Engineer: The target is an ATPase from Candidatus Manganitrophus noduliformans, possibly just one domain of it: MRKPGGERITHWLGLQKEYLHDTYKARGKPASPTVCPECGAIFRRGRWSWGVRPAGANEESCPACHRIRDRYPAGILHLSGPFFKAHKEEILNLVRHKEAEAKREHPLCRIMTVAEDEFGVIVTTTDTHLPRRIGEALWHAYHGELDLHYGQDPRLIRMNWKA

The starting design is a 64-residue minibinder: GPERIYDVEVLHINPEKRARYLRFRLTERRARELAALVEASREDSNEEFEARLRAGGYEYEFIR

The two are predicted to dock like this:
């Protein structure tokens, strides 16, 4: 039954409306300028940024707000291990600081949920880069073990940090 | 050919921010049924979610 290589058809992350097709990837580019009514990010010249809302801008949810509404992350960061558990608040503070830094530069880089599981904490993100950015910051600050995974669908990135 | 079996991953986060990150081995048909179950489970506790999984005949393992 099983093919060599462990093939997968989907990633199932909470609300999974189109598990065979990523609707976020299939959306056309918004008109320029467009403002996201939920967060205020502005789309101009092919990118989202912060700024003053343009007069007469179109309105359309940005990809990050859309993922938050659908509970459909692009990235997962898993934090575990005895060092993490002993320094949980300090480490989660660093995680939040790195998010704030990234979000200022790139409005679509956000944490969606911080949740506990049996092994530690899972942090979900609206983008594919933030898990790696945070994981590398943790490794630089504290070392430990850092491990990056790609799913069968390249729309999902997993970063594991254990210390 | 024979019916294909896939690895399917599910992350379930309940309203109290408690997570279950699970791996299943399923046919495409069963994976589609699981997708509907996961959607229906959005507000379930982790225990209620796992009870739904057991009632549906699903076997799974935790992703570590």
């Amino acid at each position: 039954m099983r093919k060599p290589g462990g093939e997968r058809i989907t990633h199932w992350l909470g609300l999974q409306k189109e598990y065979l097709h990523d609707t976020y990837k299939a959306r056309g580019k918004p008109a320029s300028p467009t403002v996201c009514p939920e967060c205020g990010a502005i789309f101009r010249r092919g990118r989202w940024s912060w700024g003053v809302r343009p007069a007469g801008a179109n309105e359309e949810s940005c990809p990050a707000c859309h993922r938050i509404r659908d509970r459909y992350p692009a990235g997962i960061l898993h934090l575990s291990g005895p060092f993490f558990k002993a320094h949980k608040e300090e480490i989660l503070n660093l995680v939040r600081h790195k998010e704030a830094e990234a979000k200022r530069e790139h409005p679509l880089c956000r944490i969606m949920t911080v949740a506990e599981d049996e092994f530690g904490v899972i942090v979900t993100t609206t983008d594919t880069h933030l898990p790696r950015r945070i994981g590398e910051a943790l490794w630089h600050a504290y070392h430990g073990e850092l491990d990056l995974h790609y799913g069968q669908d390249p729309r999902l990135i997993r970063m594991n940090w254990k210390a | 050919g024979p019916e294909r079996i896939y690895d399917v991953e599910v992350l379930h986060i309940n309203p109290e921010k408690r997570a279950r990150y699970l791996r299943f081995r399923l046919t495409e048909r069963r994976a589609r049924e699981l997708a509907a179950l996961v959607e229906a489970s959005r507000e379930d506790s982790n225990e209620e979610f796992e009870a739904r999984l057991r009632a549906g005949g699903y076997e799974y393992e935790f992703i570590r």

Where does it sit?

Analyst: Mostly against the target's strands. Binder Leu11 and Tyr21 cover target Ile76 and Ile122, while binder Lys17 and Ala19 form backbone hydrogen bonds with target Glu116. Binder Glu9 makes a salt bridge with target Arg158. All structures and outcomes here are computed predictions, not measurements.

Engineer: The first round swaps in E3I, R18N and E39I. Does that outperform the start?

Analyst: No, predicted binding is on par, so the start remains the running best. Binder positions 3 and 39 have no lasting target contact before or after, and position 18 only grazes target Glu116 either way. The pose shifts without a net benefit.

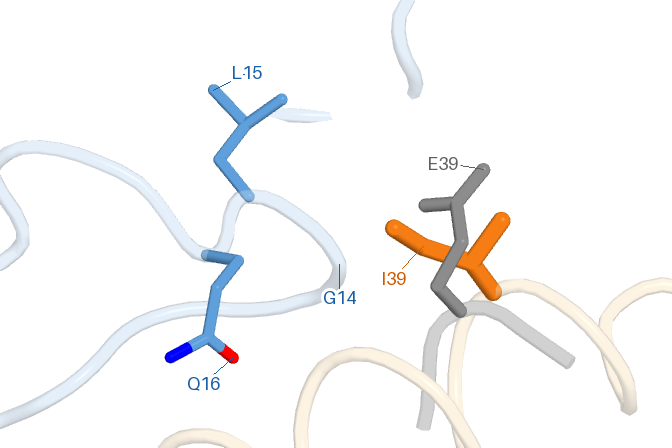
E39I is shown with target Gly14, Leu15 and Gln16, with the old side chain gray, the new one orange and target residues blue. Dashes in these pictures mark polar contacts in a single prediction; some don't hold up in repeat predictions, and the text doesn't count them.

Engineer: Which way does binding move with R4P and R18K?

Analyst: Neither way, in the prediction, so neither swap is kept. Binder Lys18 gains a salt bridge with target Glu116, but proline at position 4 gives up one with target Glu7. The two may cancel.

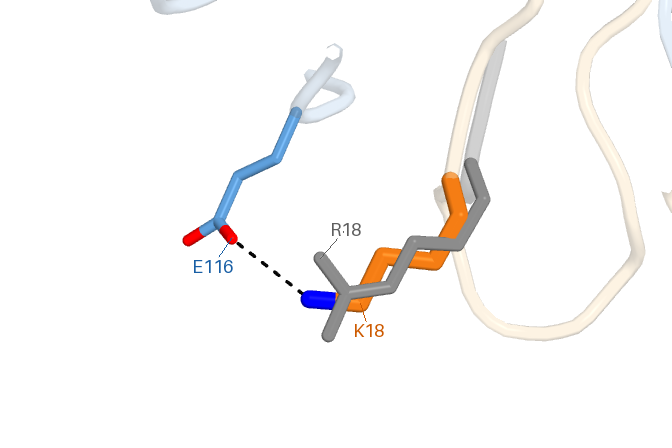
R18K is shown with target Glu116.

Engineer: Good or bad for binding: E3K, D7H and K17I?

Analyst: Predicted to be very bad, with no reliable placement on the target. Binder Asp7 and Lys17 make backbone hydrogen bonds with target Glu7 and Glu116, respectively. New side chains might disturb that pairing, but no single swap can be blamed.

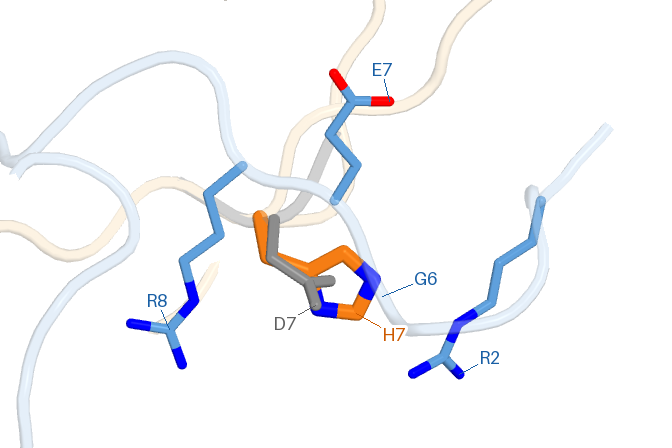
D7H is laid onto the earlier pose, with target Gly6, Glu7 and Arg8.

Engineer: Is it fair to say that E28A, R42P and E43D beat the running best?

Analyst: Yes, they are predicted to bind better, and all three carry forward. Binder Pro42 removes a positive charge near target Arg71, while binder Asp43 keeps the salt bridge to that arginine and adds one to target Lys3. Better charge matching plausibly helps, though the pose also shifts, and binder positions 6 and 28 lose their packing against target Ile9.

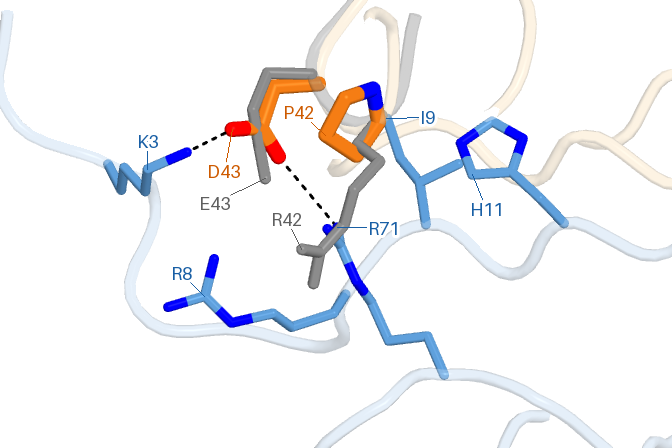
R42P and E43D are shown with target Lys3, Arg8 and Arg71, the old binder laid onto the new pose.

Engineer: In which direction do Y21L, R25P and V38S take binding?

Analyst: Sharply downward in the prediction, leaving no dependable pose. Binder Tyr21 lies against target Ile76, Ile122 and Arg158 and hydrogen-bonds to the arginine, which a leucine side chain cannot do. Binder positions 25 and 38 have no steady contact, but proline in a strand or serine in a helix could weaken the fold. These causes cannot be separated here.

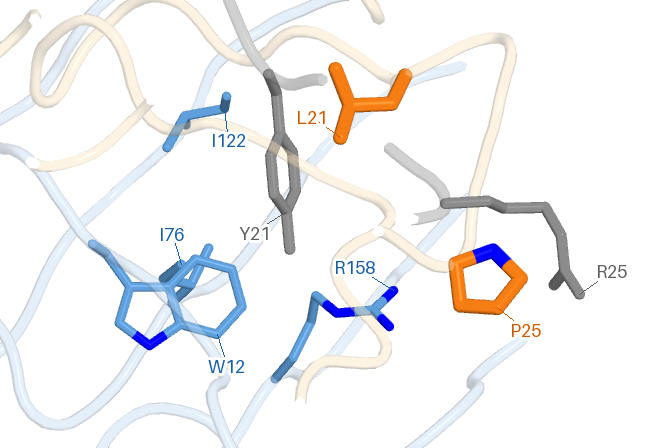
Y21L and R25P are laid onto the earlier pose, with target Trp12, Ile76, Ile122 and Arg158.

Engineer: Are Y21F and E50L good or bad?

Analyst: Bad for predicted binding. Binder Phe21 keeps the ring's packing but lacks the hydroxyl, and the hydrogen bond to target Arg158 goes. That may cost something in this setting, though E50L, which makes no steady contact, could also contribute.

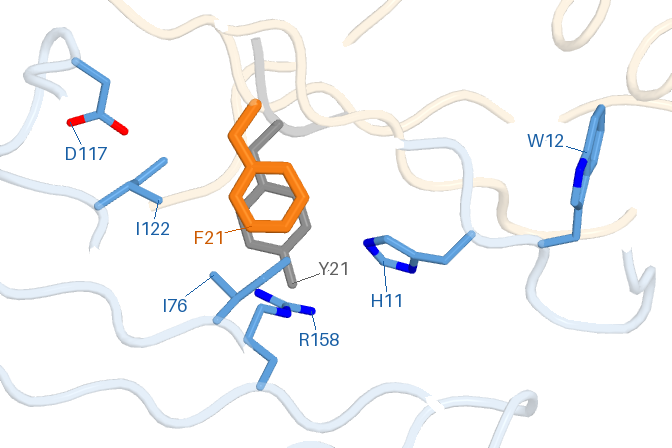
Y21F is shown with target Ile76, Ile122 and Arg158.

Engineer: Do V10M, R18Y and I63Q outperform the running best?

Analyst: No, they are expected to bind far worse, and the pose becomes uncertain. Binder Arg18 forms a salt bridge with target Glu116 in the running best, which tyrosine cannot replace. Binder Val10 and Ile63 touch the target only lightly, so the contacts may not explain the whole drop.

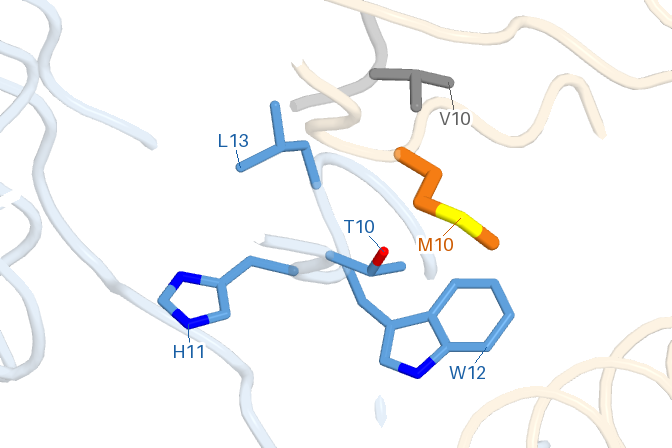
V10M is shown with target Thr10, His11, Trp12 and Leu13.

Engineer: Which way does binding go with K17E, A19K, R32M and D43S?

Analyst: Steeply downward, as modelled, with no trustworthy pose. K17E and A19K change the charge of both binder residues that pair with the backbone of target Glu116. D43S also removes the charge that engages target Lys3 and Arg71. Either disruption could matter.

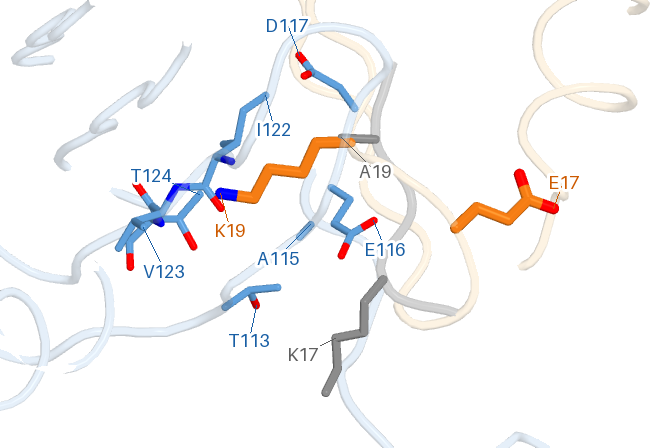
K17E and A19K are laid onto the earlier pose, with target Thr113, Ala115 and Glu116.

Engineer: Good or bad: K17R and L34V?

Analyst: Bad, by the prediction. Binder Arg17 retains lysine's contacts with target Thr113, Ala115 and Glu116, position 34 stays out of contact, and binder Val10 gains packing against target Thr10. The contacts do not explain the decline.

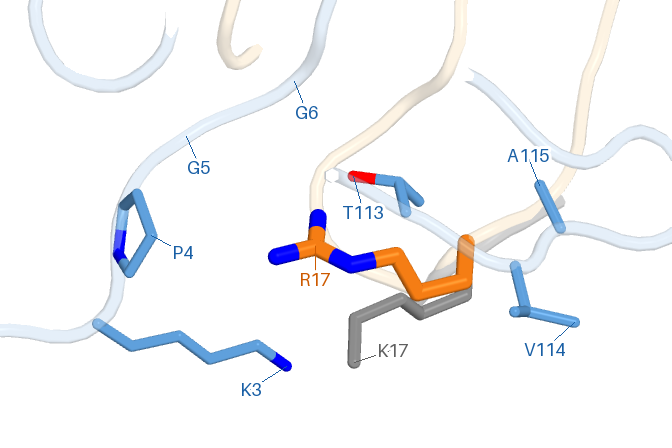
K17R is shown with target Thr113, Val114 and Ala115.

Engineer: Does the variant with D7E, R18K, N46V and F62P beat the running best?

Analyst: Yes, computed binding improves, and all four swaps are kept. Binder Lys18 preserves the salt bridge to target Glu116, and binder Pro62 still rests on target Phe119. Binder Glu7 only brushes the target, and Val46 has no steady contact. The reason for the gain is unclear, especially as binder Leu11 loses target Ile76 and binder Tyr21 loses its hydrogen bond.

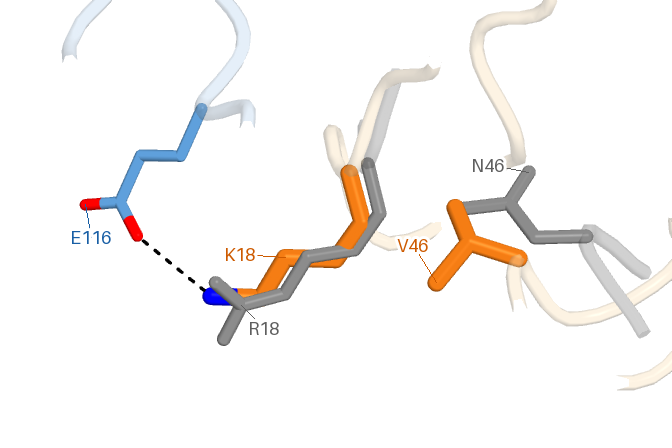
R18K and N46V are shown, along with target Glu116.

Engineer: What is the direction for Y6R, V8A, V10Y and P42G?

Analyst: Downward: predicted binding deteriorates. Binder positions 6, 10 and 42 give up their packing against target Leu15, Trp12 and Arg8, respectively. Binder Ala8 still meets that tryptophan, with a smaller side chain. The lost packing probably outweighs the restored hydrogen bond from binder Tyr21 to target Arg158.

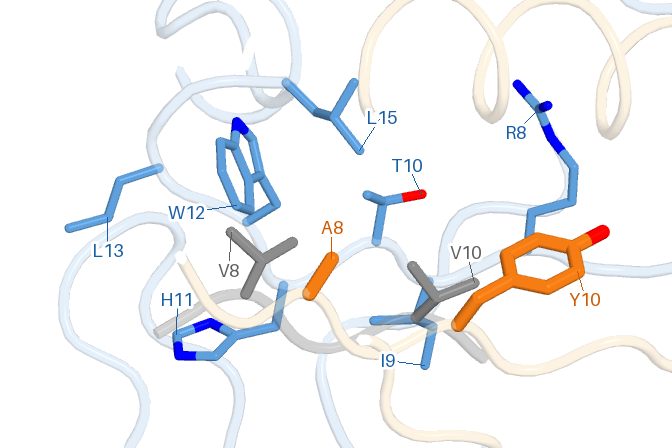
V8A and V10Y are shown with target Arg8, Ile9, Thr10 and Trp12.

Engineer: Are Y6R, K17Y, A31I and P42D good or bad for binding?

Analyst: Bad, as modelled. Binder Arg6 and Asp42 trade packing for salt bridges to target Glu18 and Arg71, and binder Tyr17 keeps the backbone pairing. However, the pose moves and binder Val8 comes off target Trp12. The new charge pairs seem not to repay the lost packing.

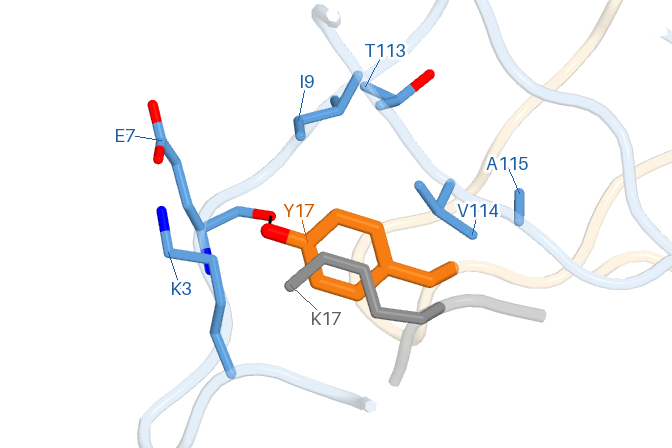
K17Y is shown with target Ile9, Thr113 and Ala115.

Engineer: Do N14D and Y21L outperform the running best?

Analyst: Yes, predicted binding is better, and both join the running best. Binder Leu21 packs against target Ile122 alone, binder Leu11 regains target Ile76, and binder Asp14 has no lasting contact. The two leucines may fit this nonpolar patch well, particularly with the tyrosine's hydrogen bond already gone, though neither swap is isolated. Y21L also appears in round five, so that drop probably reflects its companion swaps or the different background.

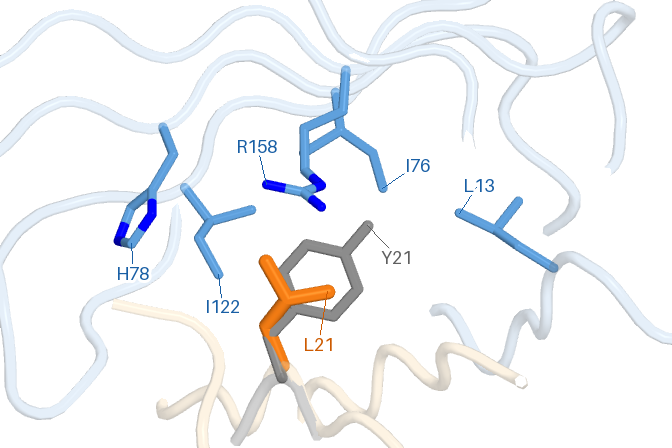
Y21L is shown with target Ile76, Ile122 and Arg158.

Engineer: Where do E7D, E9R, D14S and L21F send binding?

Analyst: Far downward, in the prediction. Binder Glu9 lies against target Leu13, hydrogen-bonds to target His149 and pairs with target Arg158. Arginine loses all of that, making the charge reversal a likely cause. Binder Phe21 reaches target Ile76 and Arg158, but both it and binder Leu11 lose target Ile122, which may add to the damage.

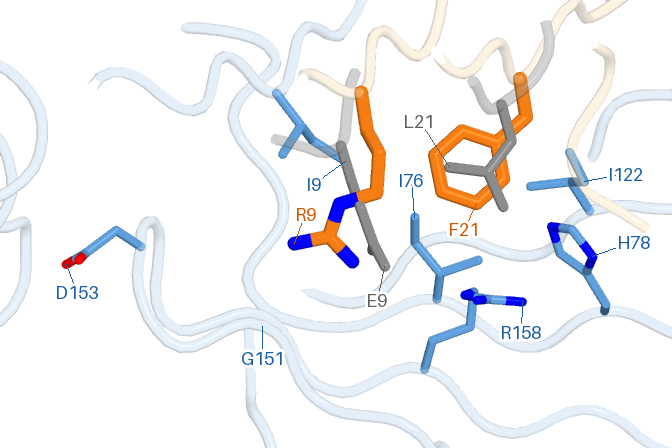
E9R and L21F are shown with target Ile76, Ile122 and Arg158.

Engineer: Good or bad: E9R with I13Y?

Analyst: Very bad for expected binding, and no convincing pose emerges. The acidic partner of target Arg158 is removed again. Tyrosine may also be too bulky where binder Ile13 fits against target Thr113 and Ala115.

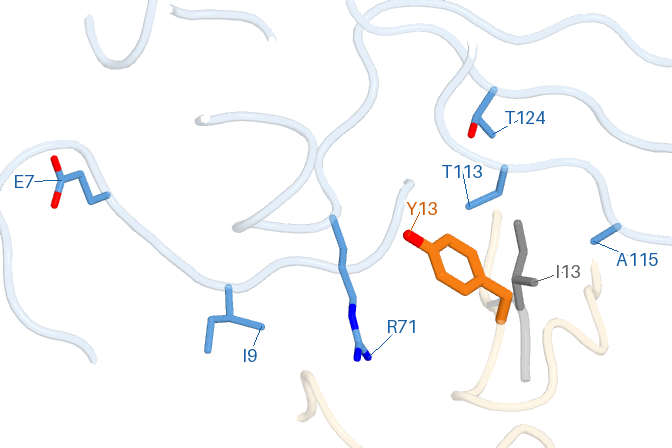
I13Y is shown with target Thr113, Ala115 and Thr124.

Engineer: Do R4K, I13Q, E16S and A31I improve on the running best?

Analyst: No, they are predicted to fall far short, and the binder cannot be placed reliably. Of the replaced residues, only binder Ile13 packs firmly against the target. Making it polar is a plausible cause, though the other swaps could affect the fold.

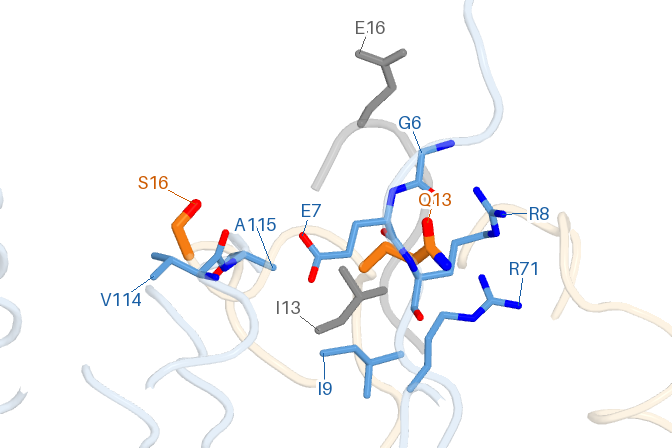
I13Q and E16S are laid onto the earlier pose, with target Ile9, Val114 and Ala115.

Engineer: Which way does binding move with E7D, D14P, A19Y and P42L?

Analyst: Strongly downward, as computed, without a credible pose. Binder Ala19 pairs with the backbone of target Glu116, where tyrosine might crowd the strands. Proline at binder position 14 could also distort its own strand. Both explanations are inferences.

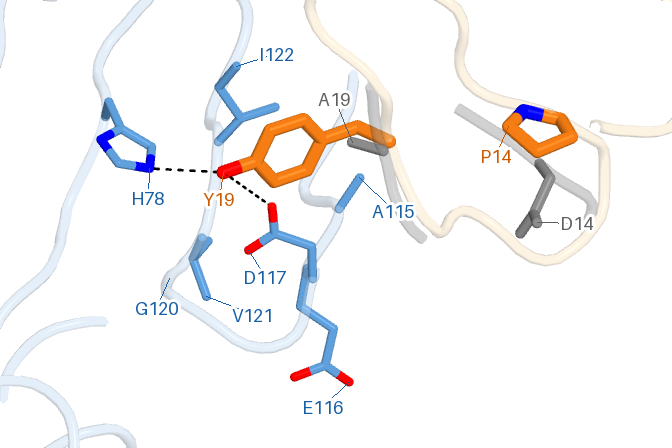
A19Y and D14P are shown with target Ala115, Glu116, Asp117 and Ile122.

Engineer: Which design is best overall?

Analyst: The one from round thirteen, carrying D7E, N14D, R18K, Y21L, E28A, R42P, E43D, N46V and F62P. It is predicted to bind far better than the start, with a confidently modelled interface.

Its sequence is: GPERIYEVEVLHIDPEKKARLLRFRLTARRARELAALVEASPDDSVEEFEARLRAGGYEYEPIR

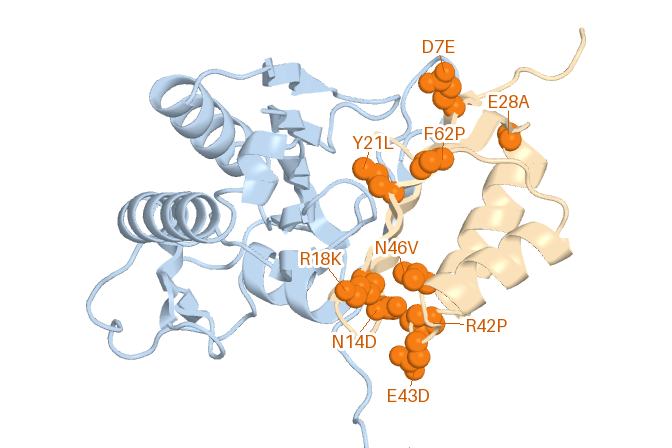
The whole final complex is shown with the target pale blue, the binder pale orange and side chains that differ from the start as orange spheres.

Engineer: What does this target want from a binder?

Analyst: The predictions favor a strand that pairs with the backbone of target Glu116, here through binder Lys17 and a small Ala19, with a positive side chain between them to meet that glutamate. They favor aliphatic packing alongside: binder Leu11 and Leu21 over the patch of target Ile76 and Ile122, and binder Ile13 against target Thr113 and Ala115. An acid at binder position 9 suits target His149 and Arg158. Around this core, binder Ala35 meets target Trp12, binder Pro62 and Arg64 meet target Phe119, and binder Ile63 meets target Arg158.

The predictions disfavor variants with arginine at binder position 9, an aromatic or polar residue at 13, a replacement for Lys17, bulk at 19 or proline within the strands. Extra salt bridges do not appear to make up for lost packing. Since every round combines swaps, these preferences are inferred from combinations, and position 21 shows that the same swap can fare differently in different company.